The target is [ribosomal protein bS18]-alanine N-acetyltransferase from Secundilactobacillus.

Target sequence: MQNLRVQMATEAELIPLVKACARIATRAYSSGTGWTLKDFQADMGAAHRVYTVIYNGNQLVGYVGAVKVLDQVDITGVAVDPAYQRKGWAFKMISRLITSLEANTQVFLEVRKSNLAARHLYQRVGFTAINVRKAYYTHPDEDAILMKLSI

Starting nanobody, numbered sequentially along the chain: QVQLQESGGGLVQAGDSLRLSCTTSGSISSIRRVGWFRQAPGEEREFGASIIGDVDTFYADSVKGRFTISRDNAKNTVYLQMNSLKAEDTAVYYCAALARISGARGFFAPYWGQGTQVTVSS

A model of the two together, with the target as the first chain:
């Protein structure tokens, strides 16, 4: 029986979650383009991090990471374990992050131009495309869409 | 570690212009976003302006139309051109950067400068 819950991770919880996030990223980004253990160690050990997470019981199955500097927020990564994908959990995590932020907060992200599923998800949350960043991604080379949400 | 150094602050009269500079110790190409924040005496620090990449600029309503943010990659410097200054613009101005932590993975950490005082007398 699944017991999924979406919550904000506390600052003290971040370092203990490093290995779990790395595992999810490895599974979710099967082409080897996801963050490594060292990447999560660096990010989750730094100040000004905000993570929204999904647990199934005691097991982490998804995350949204962000960097928050006052009212300026940048989403750095979104992943859901493949076994839980396409069931609305990414939408719920991003929505939970948005509701945790104060009015007049600006939220930014980049997404591969070809990732229509993610772009539609972000549009449902309330993001709008504001620019194209040419050749932003590699392996393969691809433009990014810069998206913004004003709270 | 990225280090930021602000310069260009000073005492000016209302209506004057002033240009602030924020010089980075590392390559500015590793910086996702640079912003200018300000803190008036007794107030909380507030957003003024930011630039993402080379061209995407954002402004607080209180400065929109008067302030312009730009960057010069060759000089590793971000500028804040402040026109039509008002007494309400008096504050310590801080440069902040969201800089990539090595590699092509897009990891970012925030860094702050020490601030530069801008005083606008009427």
């Amino acid at each position: 029986m699944q017991n999924l819950r979406v919550q904000m991770a506390t600052e003290a919880e971040l370092i203990p979650l490093v290995k779990a996030c790395a595992r999810i990223a490895t599974r979710a980004y099967s082409s080897g383009t996801g963050w490594t253990l060292k990447d999560f160690q660096a990010d989750m050990g730094a100040a000004h991090r905000v993570y929204t997470v999904i647990y199934n019981g005691n097991q982490l199955v998804g995350y949204v990471g962000a960097v928050k500097v006052l009212d300026q927020v940048d989403i750095t990564g979104v992943a859901v374990d493949p076994a839980y994908q396409r069931k609305g959990w990414a939408f719920k995590m991003i929505s939970r992050l948005i509701t945790s932020l104060e009015a007049n907060t600006q939220v930014f992200l980049e997404v591969r131009k070809s990732n229509l599923a993610a772009r539609h998800l972000y549009q449902r949350v309330g993001f709008t495309a504001i620019n194209v960043r040419k050749a932003y991604y590699t392996h393969p080379d691809e433009d990014a869409i810069l998206m913004k949400l004003s709270i | 570690q990225v280090q930021l150094q602000e310069s260009g602050g000073g005492l000016v009269q209302a209506g004057d212009s002033l240009r602030l500079s924020c010089t980075t110790s590392g390559s500015i190409s590793s910086i996702r976003r640079v912003g200018w924040f300000r803190q008036a005496p007794g107030e909380e620090r507030e957003f003024g302006a930011s630039i993402i990449g080379d061209v995407d600029t954002f402004y607080a309503d209180s400065v929109k139309g008067r302030f312009t943010i730009s960057r010069d990659n060759a000089k590793n410097t971000v500028y804040l051109q402040m026109n039509s200054l008002k007494a309400e613009d008096t504050a310590v101005y801080y440069c902040a950067a969201l800089a990539r932590i090595s590699g092509a993975r897009g990891f970012f950490a925030p860094y702050w400068g020490q601030g530069t005082q801008v005083t606008v007398s009427s």

All structures and binding outcomes here come from computation, not experiment.

## Round 1: R33Y

The binder bearing R33Y is predicted to stick far worse than the starting design, which is the first template. In CDR1, Arg33 forms a salt bridge with target Asp74 and rests against target Phe108. The variant cannot be placed reliably, perhaps because tyrosine has no charge to offer the aspartate.

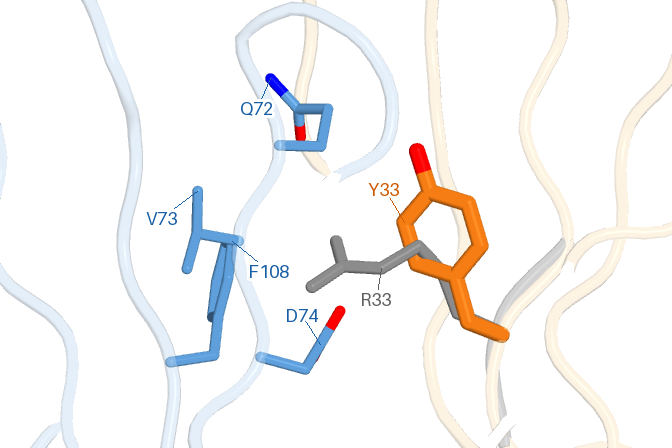
R33Y, overlaid on the template's pose, with the old side chain gray, the new one orange, and target Gln72, Asp74 and Phe108 blue. In every panel, a dashed line is a polar contact in that particular model; only those that persist from model to model count as bonds in the text.

## Round 2: R33H and L98K

With R33H and L98K, the binder is a much weaker predicted hit than the template. Binder Arg33 and Leu98 (CDR3) both meet target Asp74, and no dependable pose emerges once they are replaced. A lysine at 98 apparently cannot stand in for the lost arginine, though either replacement could be harmful.

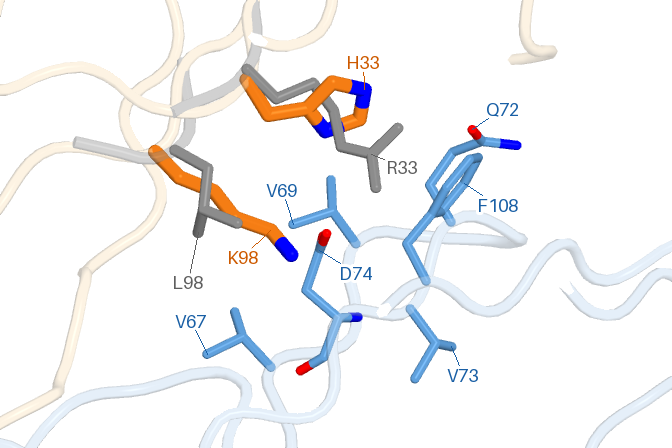
R33H and L98K, overlaid on the template's pose, near target Val67, Val69, Asp74 and Phe108.

## Round 3: F58Y and F107R

With F58Y and F107R, the modelled complex seems more loosely bound. In CDR2, Tyr58 keeps target Phe108 and Lys148 but loses Ile130. In CDR3, Arg107 keeps target Trp35 and Asp39 and adds Ala42 and Asp43. Lost hydrophobic packing may outweigh that longer reach.

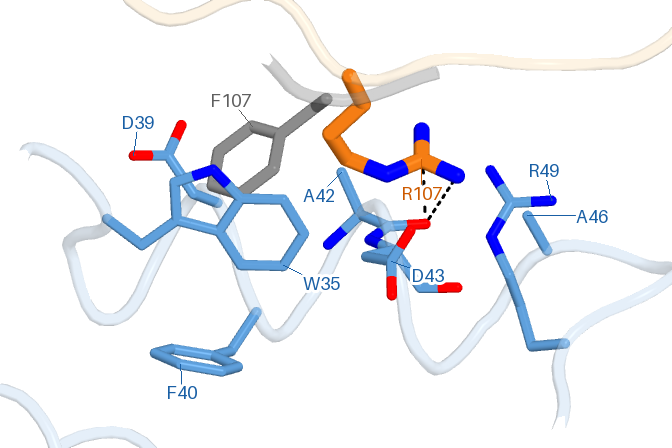
F107R beside target Trp35, Asp39, Ala42 and Asp43.

## Round 4: F107P

F107P versus the template in predicted binding: a large advantage to the variant. Proline retains phenylalanine's contacts with target Trp35 and Asp39 and adds the helical residues Ala42 and Asp43. Since arginine reaches these too, the benefit may lie in proline's compact ring and its stiffening of CDR3. This variant becomes the template.

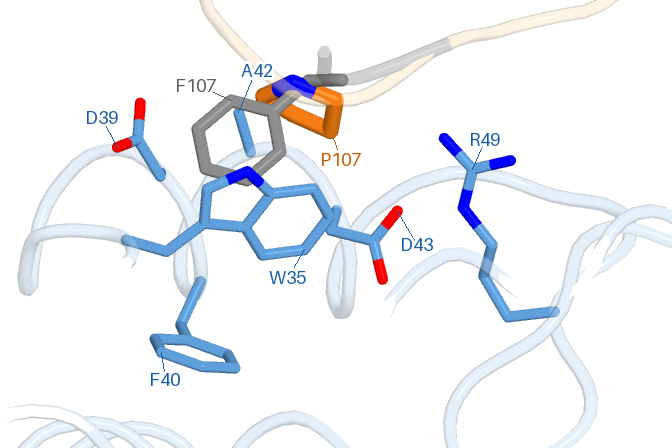
F107P with target Trp35, Asp39, Ala42 and Asp43.

## Round 5: F58E and P107R

F58E and P107R are expected to leave the binder holding the target far less tightly. Binder Glu58 trades packing against target Phe108, Ile130 and Lys148 for a salt bridge to that lysine. Binder Arg107 loses target Ala42 and brings its positive charge close to target Arg49. Both replacements plausibly contribute.

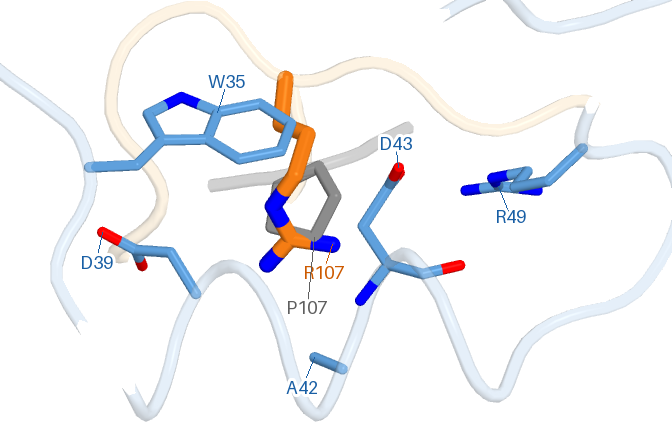
P107R near target Trp35, Asp39, Asp43 and Arg49.

## Round 6: P107K

Here is the call for P107K: predicted binding is sharply down. Lysine gains a salt bridge with target Asp39 but gives up proline's contacts with Ala42 and Asp43. Even beside these acidic residues, shape seems to matter more than charge.

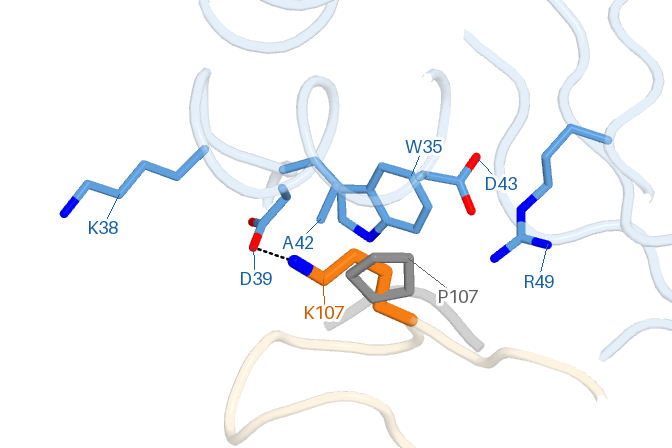
P107K near target Trp35, Asp39, Ala42 and Asp43.

## Round 7: A104N and P110L

The binder bearing A104N and P110L, both in CDR3, is predicted to stick better than the template. Asn104 only grazes target Thr138, where alanine has no steady partner. Leu110 meets target His48 and Val69 as proline does, perhaps filling the space better. Elsewhere, binder Arg100 gains a hydrogen bond to target Tyr136, and binder Phe37 reaches target Val69. Neither replacement can be credited alone, and both enter the template.

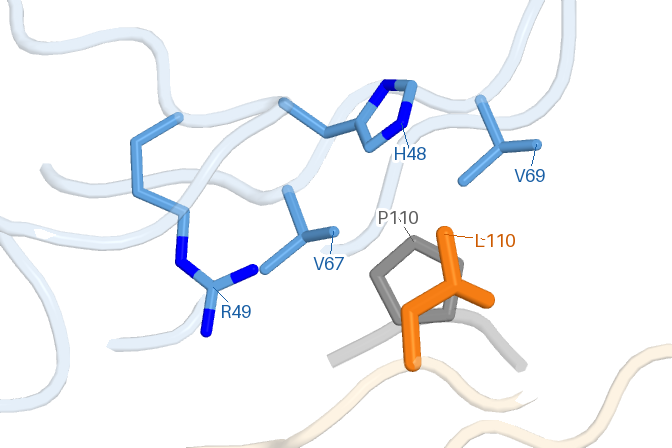
P110L beside target His48, Arg49, Val67 and Val69.

## Round 8: R33G

With R33G, the binder is a far weaker predicted hit. Glycine loses both the salt bridge to target Asp74 and the packing against target Phe108. New backbone hydrogen bonds elsewhere, to target Asn131 and Arg133, do not compensate, again suggesting that the arginine is an anchor.

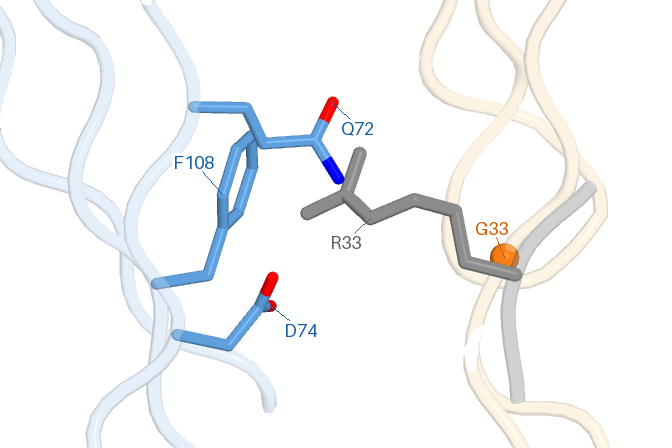
R33G with target Gln72, Asp74 and Phe108.

## Round 9: S50M and L110K

With S50M and L110K, the modelled complex seems much more loosely bound. In the template, Ser50 (CDR2) brushes target Gln72, and Leu110 lies against target His48 and Val69. The variant has no trustworthy pose to explain the drop, though a charge beside the valine or extra bulk at 50 could be responsible.

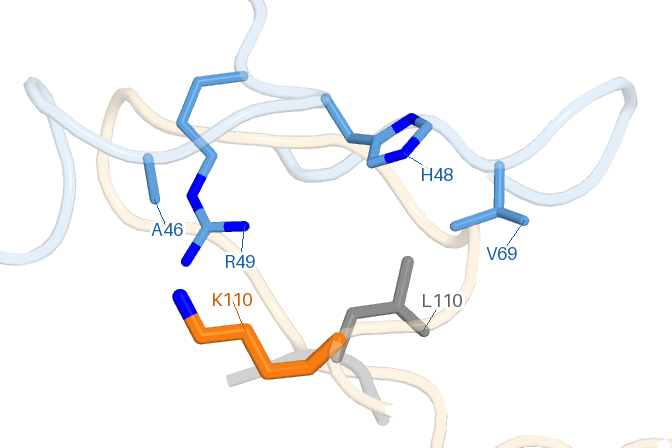
L110K, overlaid on the template's pose, near target His48, Arg49 and Val69.

## Round 10: G106I

G106I versus the template in predicted binding: a large advantage to the template. Gly106 in CDR3 only skims target Trp35 and Asp39. Isoleucine presses against Asp39 and Ala42, but binder Arg100 loses its hydrogen bond to target Tyr136. The loop may need glycine's small size or backbone freedom.

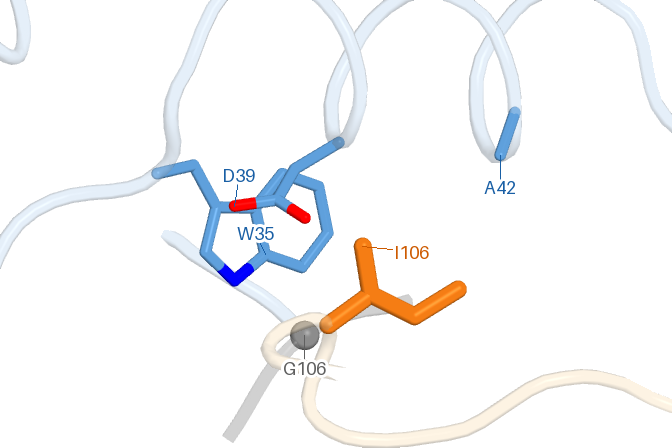
G106I beside target Trp35, Asp39 and Ala42.

## Round 11: S50D and P107G

S50D and P107G are expected to leave the binder attached far less tightly. Binder Asp50, like serine, hardly reaches target Gln72. At 107, proline's packing against target Trp35, Asp39 and Asp43 dwindles to glancing contact with the first two. Losing the ring is a plausible cause, though the new charge may also count.

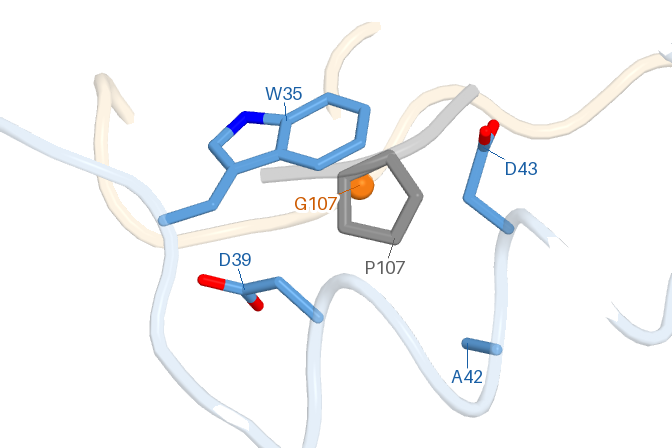
P107G near target Trp35, Asp39, Ala42 and Asp43.

## Round 12: R32K and V55I

Here is the call for R32K with V55I: predicted binding is about flat. Lys32 in CDR1 preserves arginine's salt bridges to target Asp74 and Glu110, and Ile55 in CDR2 brushes target Asn131 as valine does. Both replacements are conservative, and the template is unchanged.

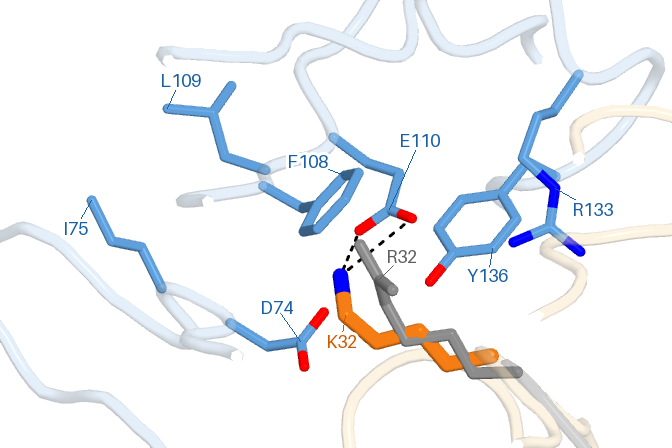
R32K with target Asp74, Glu110 and Arg133.

## Round 13: S102G and N104R

The binder bearing S102G and N104R is predicted to stick about as well as the template, which stays. CDR3 position 102 has no steady partner before or after, and 104 loses only a faint contact with target Thr138. Both appear peripheral.

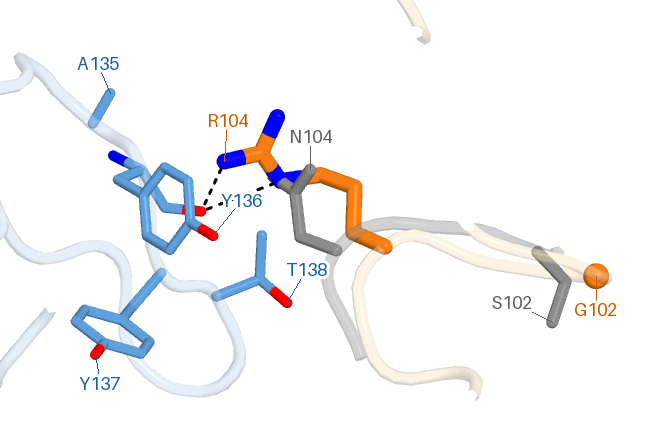
S102G and N104R near target Tyr136, Tyr137 and Thr138.

## Round 14: R32Y and L110I

With R32Y and L110I, the binder is a stronger predicted hit. Binder Tyr32 gives up the salt bridges to target Asp74 and Glu110, instead lying against that glutamate and hydrogen bonding to it. Binder Ile110 adds target Val67 to His48 and Val69, while binder Arg105 settles against target Tyr136 and Tyr137. Closer packing may explain the gain, which belongs to the pair. Both join the template.

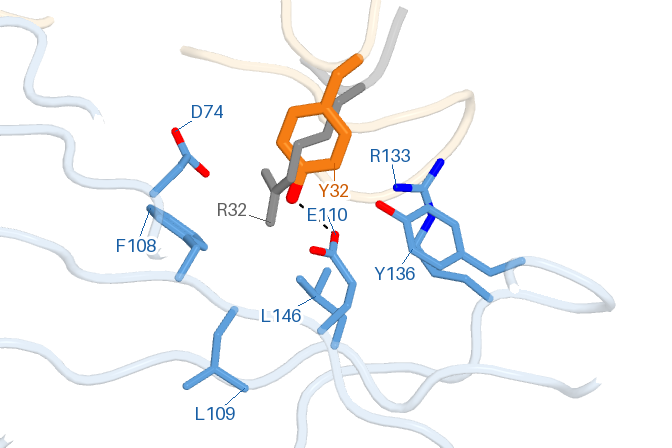
R32Y beside target Asp74, Glu110, Arg133 and Tyr136.

## Round 15: L98F

With L98F, the modelled complex seems more loosely bound. Leucine rests against target Asp74, whereas phenylalanine lies on target Val67 and Val69, and binder Ile110 loses Val69. The larger ring probably competes for a patch that is already covered.

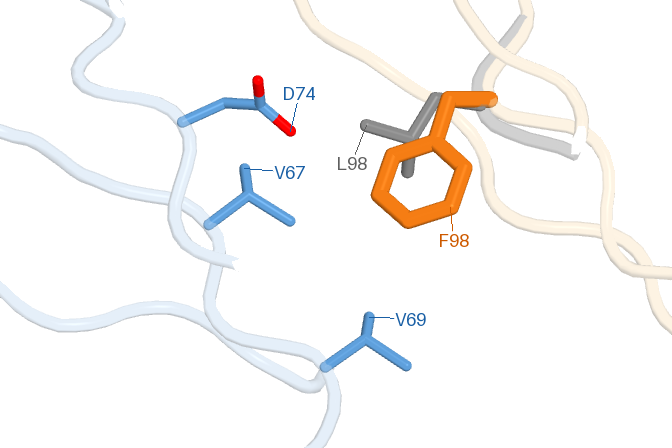
L98F with target Val67, Val69 and Asp74.

## Round 16: Y32V and F58H

Y32V with F58H versus the template in predicted binding: a large advantage to the template. Binder Val32 leaves target Glu110 for packing and a backbone hydrogen bond with Arg133. Binder His58 leaves target Phe108, Ile130 and Lys148 for Gln106. Framework contacts with target Leu70 and Gln72 also slip, suggesting a wider disturbance.

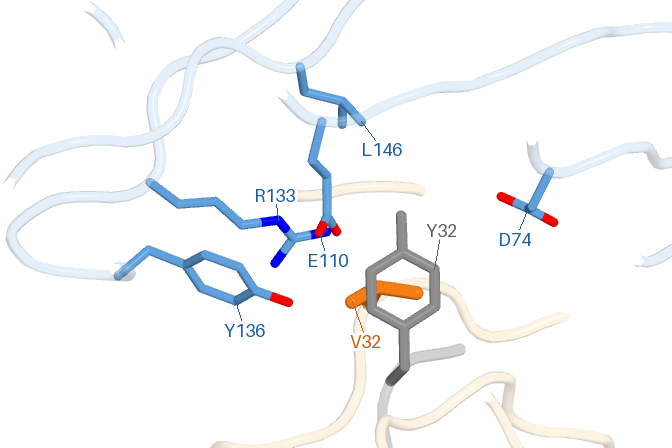
Y32V near target Asp74, Glu110 and Arg133.

## Round 17: F58D

F58D is expected to leave the binder holding the target less tightly. Aspartate gains a hydrogen bond to target Gln72 and a salt bridge to Lys148, but no longer covers target Phe108 and Ile130. The polar contacts apparently do not repay the lost hydrophobic packing.

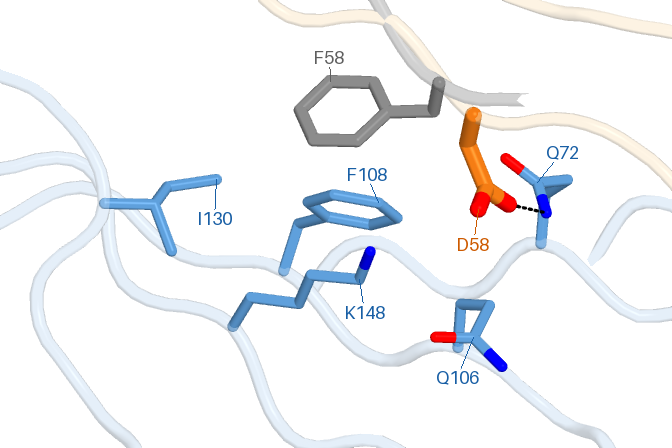
F58D with target Gln72, Phe108, Ile130 and Lys148.

## What the predictions favor

The best design is the round 14 template, carrying R32Y, A104N, F107P and P110I relative to the start. It is predicted to bind far better than the starting nanobody, with a confidently modelled interface.

Final sequence: QVQLQESGGGLVQAGDSLRLSCTTSGSISSIYRVGWFRQAPGEEREFGASIIGDVDTFYADSVKGRFTISRDNAKNTVYLQMNSLKAEDTAVYYCAALARISGNRGPFAIYWGQGTQVTVSS

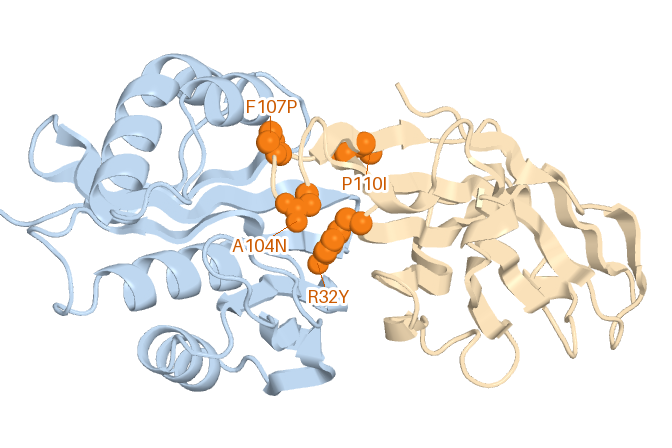
The final complex, with the target pale blue, the binder pale orange, and side chains that differ from the start as orange spheres.

On the target's strands, the predictions favor binder Arg33 paired with target Asp74, and binder Phe58 covering target Phe108 and Ile130. Binder position 32 suits a long side chain that can bond to target Glu110, and it need not be charged. Binder position 110 suits a branched hydrophobic residue against target His48, Val67 and Val69. Tyrosine and isoleucine do best at these two positions, although they arrive together.

Beside target Trp35 and Asp39, the predictions favor glycine at binder position 106 followed by proline at 107. Binder positions 55, 102 and 104 appear tolerant of the replacements tried.

The models argue against removing binder Arg33, adding bulk at 98 or 106, and exchanging close packing at 58 or 107 for charge, even when that charge makes a new salt bridge.